# Designing a nanobody against a LuxR family regulator

The target is a LuxR family transcriptional regulator from Enterobacteriaceae, possibly just one domain of it. The site combines several beta strands with a neighbouring helical surface, and the binder is a 124-residue nanobody.

Target sequence: MKKTTCYVKTEIMEHDLTAHFWICPTLTASECCVFELLVKGYTVTQISERRSRSAKTVSIQKHQIYKKLGIRNDVTFWLDLSLSPYVKIKFEPAPVVS

Starting nanobody: EVQLVESGGGVVQPGRSLRLSCAASGFTIDYYGMHWVRQAPGKGLEWIGNINVFGSTDYNPSLKSLVTISRDDSTNTLYLQMNSLRAEDTAIYYCAREKLRYGYYPGDYIFDYWGKGTLVTVSS

Computed backbone of the complex, before any changes:
Amino acid sequence: MKKTTCYVKTEIMEHDLTAHFWICPTLTASECCVFELLVKGYTVTQISERRSRSAKTVSIQKHQIYKKLGIRNDVTFWLDLSLSPYVKIKFEPAPVVS
Amino acid sequence: EVQLVESGGGVVQPGRSLRLSCAASGFTIDYYGMHWVRQAPGKGLEWIGNINVFGSTDYNPSLKSLVTISRDDSTNTLYLQMNSLRAEDTAIYYCAREKLRYGYYPGDYIFDYWGKGTLVTVSS
């Protein structure tokens, strides 16, 4: 089994940007899925519904993601993410629609 | 247009060292996994190693002591340093870009772009 970088992206329509996220191979497959939804702005309850998992399970997964990436809490999420040595973030202009 | 152009190949004596370059255009090299692969005459492709988005390298165990992969983001160039060259290292050397795959993907590498290759001949 090869070590795998988790790669996800989200569109930020209000700014005409796409945000790209590369995560060091430290997240599980399930954690990568939860991380994607977190950067898209979903709450634990919304992630629970979308993934058909209990809120307790999602909360545990969120806690593990925070621990692995060096994120202190929800209030500091974006600051800590941008400073994390385990995450690479790139912003690009949204694709041009002809 | 994405392009990869290898250079630095040629004839070299056994025991010597050689550094190959791969000039990338049409994309920014540090946002993709980048790989070196070689093909000896009459043989299949042999994976040499890679450098990932975070700058970490991984190598074919049989070549690990002889090769070093690096990149220079300011020149958008990938490098392969080869030491203690042997006749069996005679091959066409390719750089390849790893296809960016969404999410978590633990399978084999997929390469979406390849260079034309540079020939290295190790001859006494």

Numbering is sequential along each chain, with no antibody scheme applied. At the start, the binder's CDR1 and CDR2 gather around target Trp22 and Lys88, while CDR3 runs beside target Tyr7 and reaches the helical residues Ala29, Cys32 and Glu36.

All structures and binding changes here come from computational prediction, not measurement. Each round edits the parent sequence, meaning the best design so far, and is compared with it.

## Round 1: Y102G and Y109L

Following Y102G and Y109L in CDR3, the nanobody is predicted to bind far more weakly. Binder Tyr102 lies against target Tyr7, Val8, Lys9 and Glu36, hydrogen bonding to Glu36 and the Lys9 backbone, whereas binder Tyr109 has no consistent partner. The variant cannot be placed reliably on the target. Removing the Tyr102 side chain is the likelier cause, though the edits are not separated.

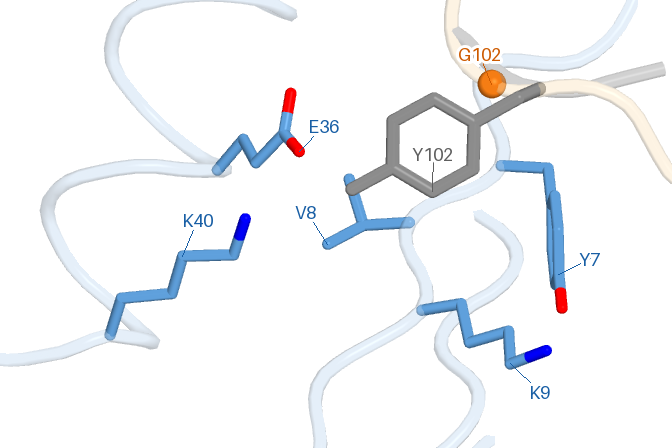
Y102G beside target Tyr7, Val8, Lys9 and Glu36, with the old side chain gray, the new one orange and target residues blue. Dashes in these pictures mark polar contacts in a single prediction; the text follows the consensus of the predictions, so the two can differ.

## Round 2: D30Q and Y109S

For the D30Q and Y109S variant, we'd expect binding to be far weaker than the parent's. In CDR1, Asp30 makes a salt bridge and a backbone hydrogen bond with target Lys88. Neutral glutamine cannot keep that charge pairing. This may explain the loss, but no dependable bound arrangement emerges, and the binder's new Ser109 could contribute.

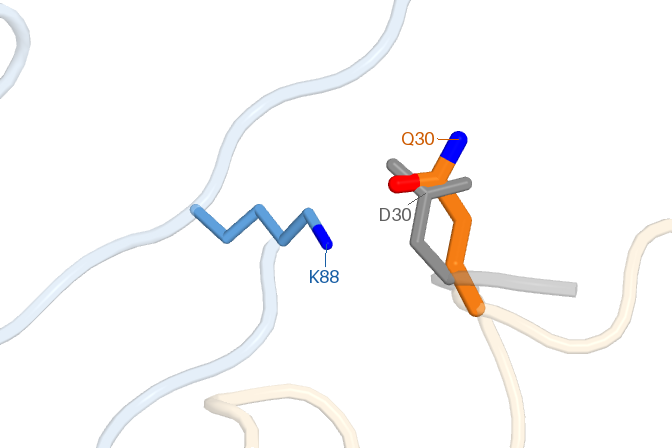
D30Q beside target Lys88.

## Round 3: F54Q and G103K

Given F54Q and G103K, the variant is expected to fall far short of the parent sequence in binding. CDR2's Phe54 nestles among target Trp22, Ile23, Cys24, Tyr86, Val87 and Lys88, while CDR3's Gly103 pairs backbone to backbone with target Tyr7. The variant's placement is uncertain. Either putting a polar amide in a largely hydrophobic patch or adding bulk at the backbone pairing could be responsible.

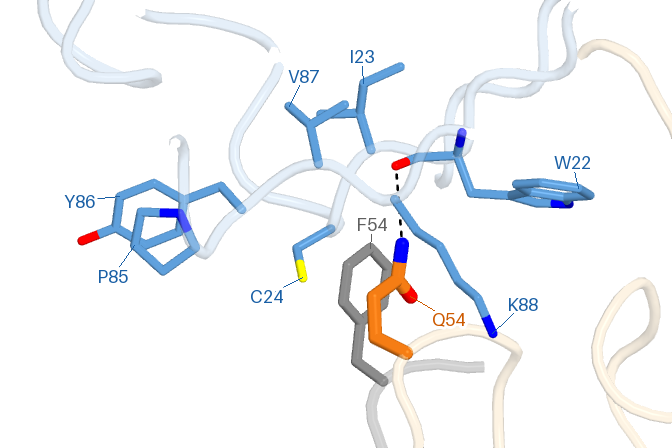
F54Q among target Trp22, Ile23, Cys24, Tyr86, Val87 and Lys88.

## Round 4: Y31F

Against the target, Y31F makes for an essentially unchanged binder in the prediction, so the parent sequence stays. Either ring at this CDR1 position rests against target Trp22, Lys88 and Lys90, suggesting that the hydroxyl adds little in this background.

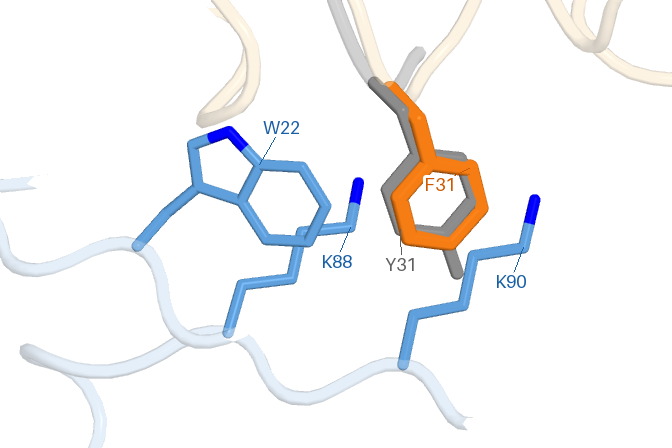
Y31F beside target Trp22, Lys88 and Lys90.

## Round 5: V53Y and P106Q

The variant with V53Y and P106Q is modelled as an improved binder and becomes the parent sequence. In CDR2, Tyr53 keeps valine's contact with target Trp22 and its backbone hydrogen bond to Lys88, but leans on Thr5 instead of Lys88. In CDR3, Pro106 only grazes target Lys2 and Thr4, whereas Gln106 hydrogen bonds to Thr4.

Binder Tyr105 also gains a backbone pairing with target Thr5, and framework Trp47 reaches target Met1, although binder Phe54 loses touch with target Lys88. A closer fit along the target's first strand may explain the gain, but neither edit can claim it alone.

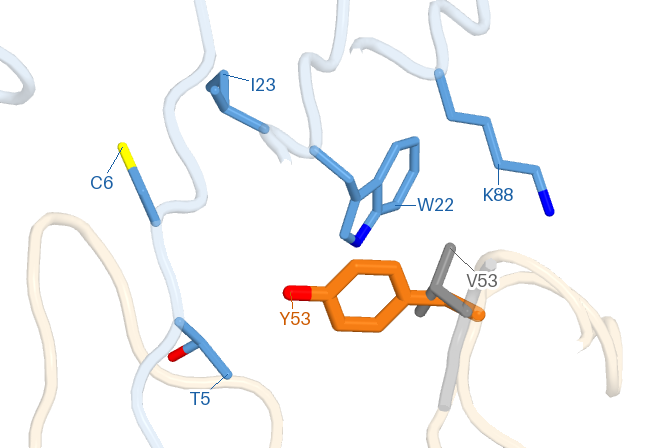
V53Y near target Thr5, Trp22 and Lys88.

## Round 6: Y31F and Y104F

There is reason to expect that Y31F with Y104F makes binding stronger, and both are carried forward. Binder Phe31 retains target Trp22 and Lys90, adding contact with His20 and a backbone hydrogen bond to Trp22. CDR3's Phe104 meets target Thr4, Thr28, Ala29 and Cys32 just as tyrosine does. Meanwhile, binder Phe54 regains target Lys88, and binder Tyr53 leaves target Thr5.

It is tempting to credit Y104F, since Y31F alone is neutral in round 4. However, the parent has changed since then, and the new contacts at position 31 may matter.

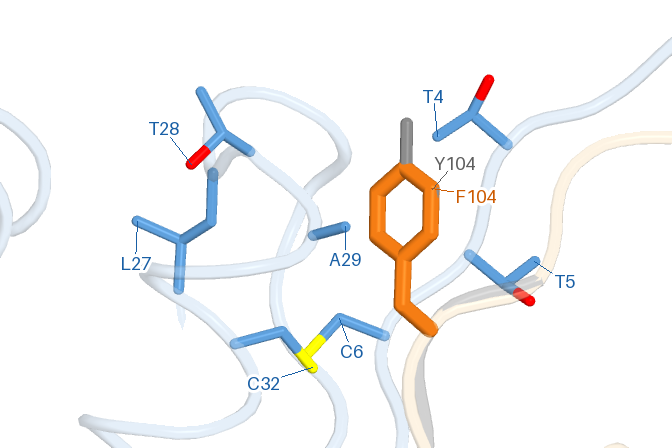
Y104F against target Thr4, Thr28, Ala29 and Cys32.

## Round 7: Y109E

Following Y109E, the nanobody is predicted to bind more weakly. In this parent, CDR3's Tyr109 lies against target Met1 and Lys3. Glutamate keeps the Lys3 contact and adds a salt bridge to it, but both this position and binder Trp47 lose Met1. The new charge pair apparently does not repay the lost packing.

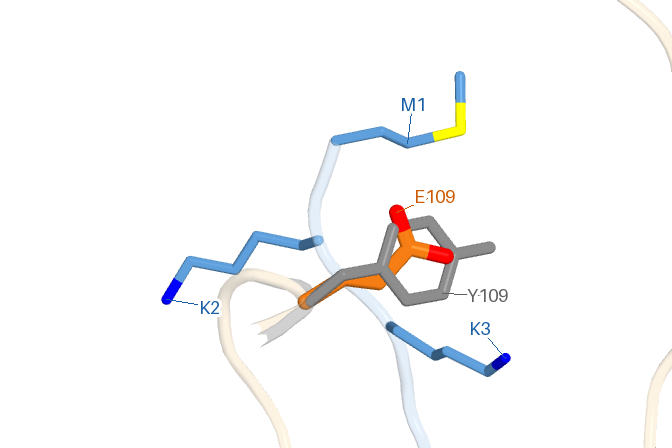
Y109E beside target Met1, Lys2 and Lys3.

## Round 8: G103S

For the G103S variant, we'd expect much weaker binding than the parent's. Serine preserves the backbone hydrogen bond with target Tyr7, but neighbouring binder Tyr102 loses both its packing and its hydrogen bond with target Lys9. Glycine fits tight spaces and unusual backbone angles, so even a small side chain here plausibly shifts the loop.

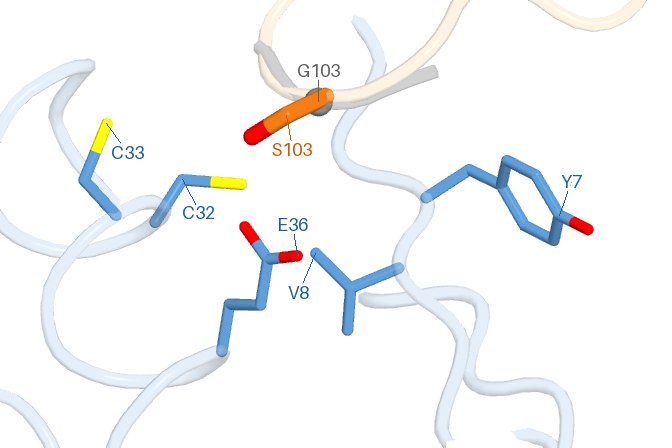
G103S near target Tyr7, Val8, Cys32 and Glu36.

## Round 9: K99S and G107S

Given K99S and G107S in CDR3, the variant is expected to bind far less well than the parent sequence. Neither lysine nor serine at position 99 holds a consistent target contact, and Ser107 keeps glycine's backbone pairing with target Lys3. Binder Gln106 gains packing against target Thr4, while binder Phe31 loses its backbone hydrogen bond to target Trp22. These small shifts do not readily explain so large a drop.

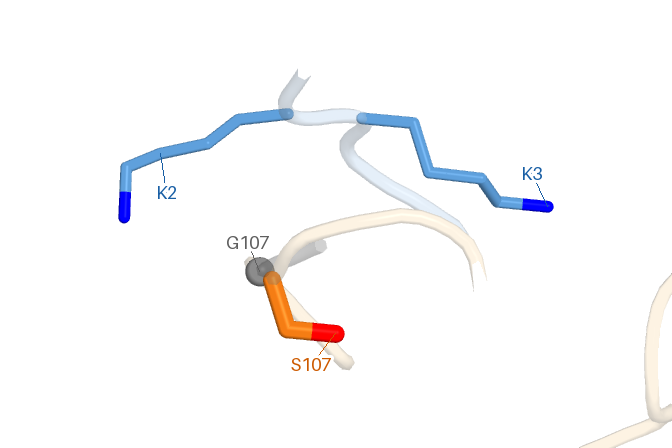
G107S beside target Lys2 and Lys3.

## Round 10: F31Y and L100F

Against the target, F31Y with L100F makes for a worse predicted binder. Binder Tyr31 picks up target Lys88 but gives up His20 and the backbone hydrogen bond to Trp22. In CDR3, Leu100 touches target Tyr7, whereas Phe100 meets Trp22 instead. Binder Asp30 also loses a salt bridge with target Lys90. The two enlarged side chains may compete for room around Trp22, but their effects cannot be separated.

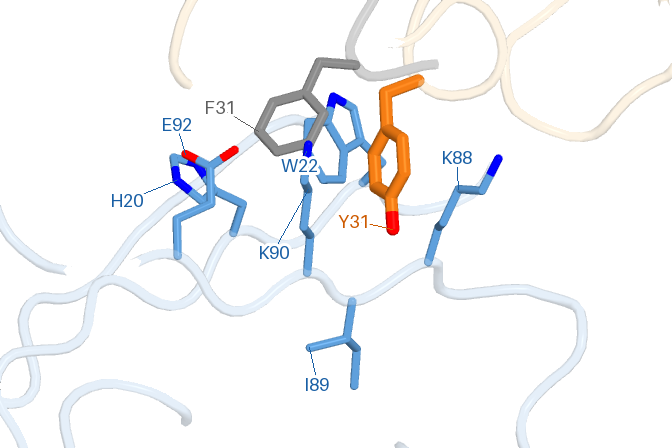
F31Y among target His20, Trp22, Lys88 and Lys90.

## Round 11: F54V and Y105Q

The F54V and Y105Q variant is modelled as a compromised binder. Of the broad target patch that Phe54 covers, valine reaches only Cys24. In CDR3, Gln105 keeps the backbone pairing with target Thr5 but lacks tyrosine's contact with Lys3. Both edits remove aromatic surface, and a new contact between binder Tyr53 and target Lys88 seems insufficient to compensate.

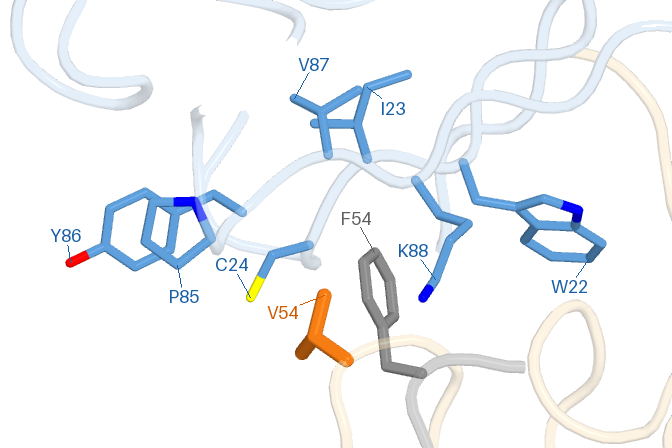
F54V among target Trp22, Ile23, Cys24, Tyr86, Val87 and Lys88.

## Round 12: F104L

There is reason to expect that F104L makes binding much weaker. Leucine still touches target Ala29 and Cys32 but misses Thr4 and Thr28. Elsewhere, binder Gln106 settles against target Thr4, and binder Phe31 loses target His20. Hydrophobicity alone appears inadequate here: the longer, flat ring probably matters because it spans the gap between strand and helix.

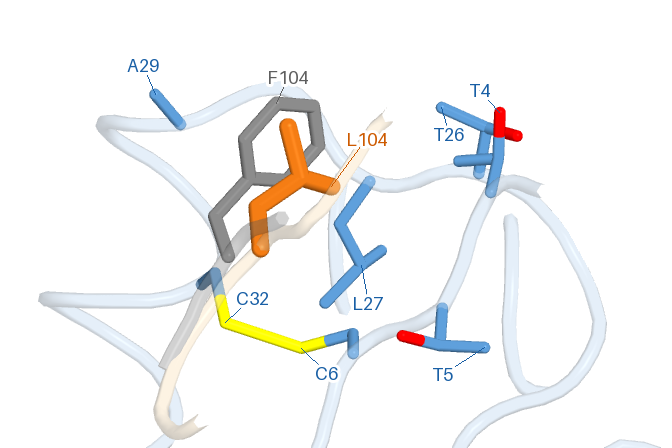
F104L near target Thr4, Ala29 and Cys32.

## Round 13: Q106R

Following Q106R, the nanobody is predicted to bind about as strongly as before, and the parent keeps Gln106. Arginine gives up the hydrogen bond to target Thr4 and only brushes Lys3 and Thr4. That bond therefore looks dispensable, which cautions against crediting it with the gain in round 5.

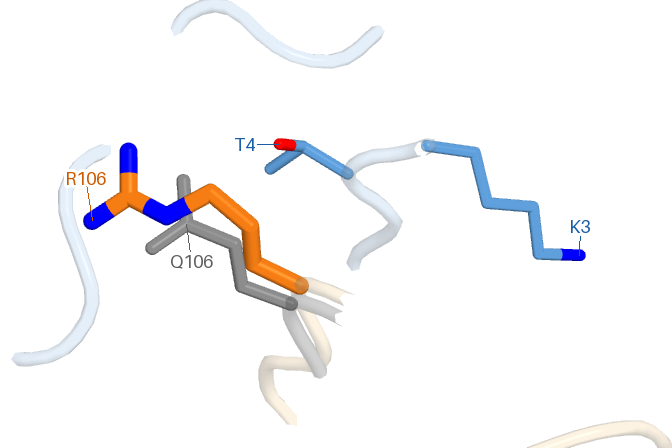
Q106R beside target Lys3 and Thr4.

## Round 14: L100F and F104N

For the L100F and F104N variant, we'd expect binding far below the parent's. Binder Phe100 again trades target Tyr7 for Trp22. Binder Asn104 hydrogen bonds to the target's Thr5 backbone and keeps Ala29 and Cys32, but loses Thr4 and Thr28, as leucine does.

CDR1 is disturbed too: Phe31 gains target Lys88 while losing His20 and its hydrogen bond to Trp22, and Asp30 loses its salt bridge to target Lys90. The result fits a need for a ring at 104, though L100F may share the blame.

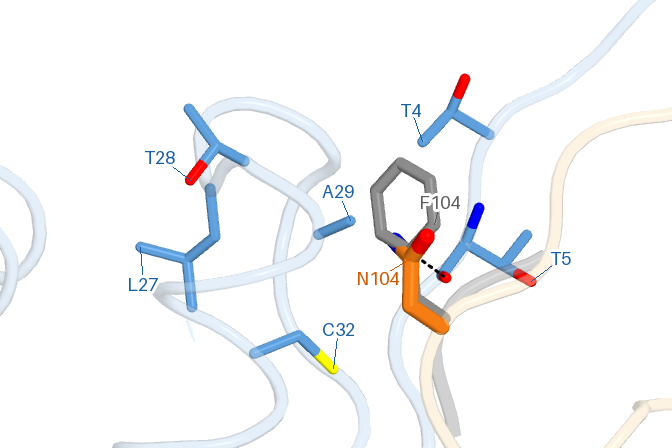
F104N near target Thr4, Thr5, Thr28, Ala29 and Cys32.

## Round 15: R101P

Given R101P, the variant is expected to surpass the parent sequence in binding, and it takes over as parent. In CDR3, Arg101 only skims target Tyr7, and proline is similarly marginal against Lys3, Thr5 and Tyr7. Nearby, however, binder Lys99 gains a backbone hydrogen bond to target Lys3. Proline restricts backbone rotation, so it may help indirectly by holding the loop in a suitable shape.

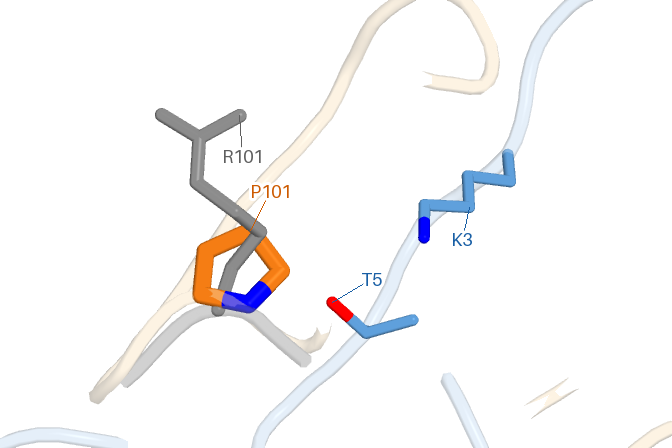
R101P near target Lys3 and Thr5.

## Round 16: D30T

Against the target, D30T is predicted to make a far worse binder. Threonine keeps the backbone hydrogen bond to target Lys88 but forfeits aspartate's salt bridges with Lys88 and Lys90. Binder Phe31 also loses contact with target Glu92. As a lone edit, this supports the importance of the negative charge more directly than round 2 does.

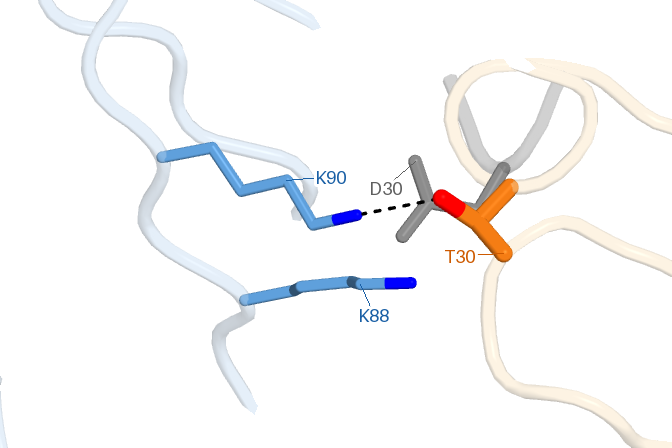
D30T beside target Lys88 and Lys90.

## Round 17: F31Y and E98N

The F31Y and E98N variant is modelled as a severely compromised binder. In the parent, Phe31 contacts target His20, Trp22, Lys90 and Glu92, while CDR3's Glu98 lies against target Lys3 and forms a salt bridge with it. The variant yields no trustworthy complex. Earlier designs accommodate Tyr31, so losing the Glu98 charge is a reasonable suspect, but it is never tested alone.

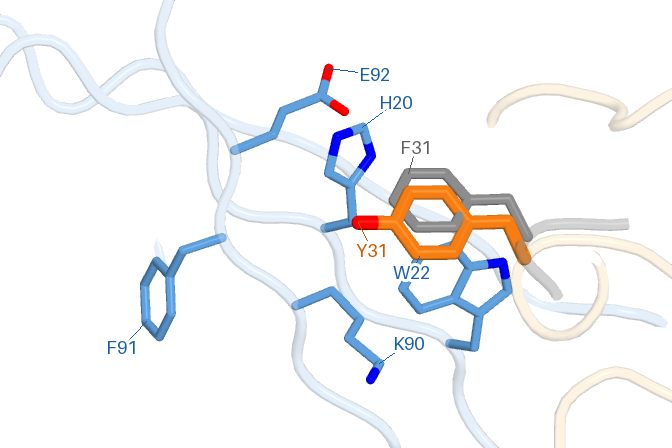
F31Y among target His20, Trp22, Lys90 and Glu92.

## The final design and what this target wants

The best design is the round 15 variant, carrying Y31F, V53Y, R101P, Y104F and P106Q. It is predicted to bind far better than the starting nanobody, with a confidently modelled interface.

Final sequence: EVQLVESGGGVVQPGRSLRLSCAASGFTIDFYGMHWVRQAPGKGLEWIGNINYFGSTDYNPSLKSLVTISRDDSTNTLYLQMNSLRAEDTAIYYCAREKLPYGFYQGDYIFDYWGKGTLVTVSS

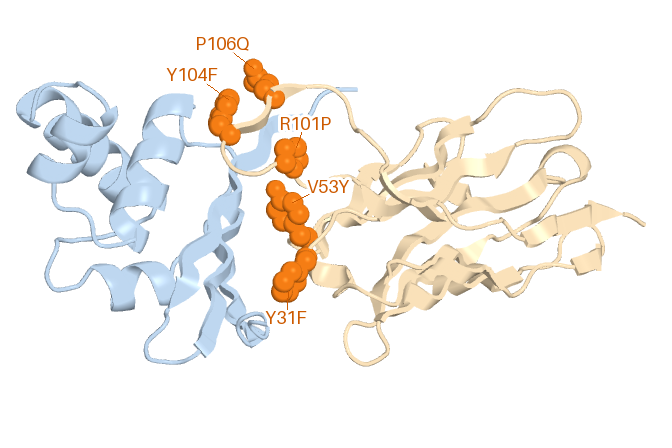
The whole final complex, with the target pale blue, the binder pale orange and side chains that differ from the start as orange spheres.

Around target Trp22, the predictions favor aromatic binder residues: Phe31, Tyr53 and Phe54, although their support comes from paired edits. Next to this cluster, they favor an acidic Asp30 facing target Lys88 and Lys90.

Along the target's first strand, they favor a CDR3 whose backbone at Gly103, Tyr105 and Gly107 pairs with target Tyr7, Thr5 and Lys3, respectively. Single edits support proline at 101, glycine at 103, phenylalanine at 104 to reach from strand to helix, and tyrosine at 109 beside target Met1. Binder Glu98, Leu100 and Tyr102 are worth keeping on less direct evidence, while position 106 accepts glutamine or arginine.

The changes to avoid, by these predictions, are removing the charge at 30, adding a side chain at 103 and replacing interface rings with smaller or polar groups, even when the replacement offers a new hydrogen bond or salt bridge.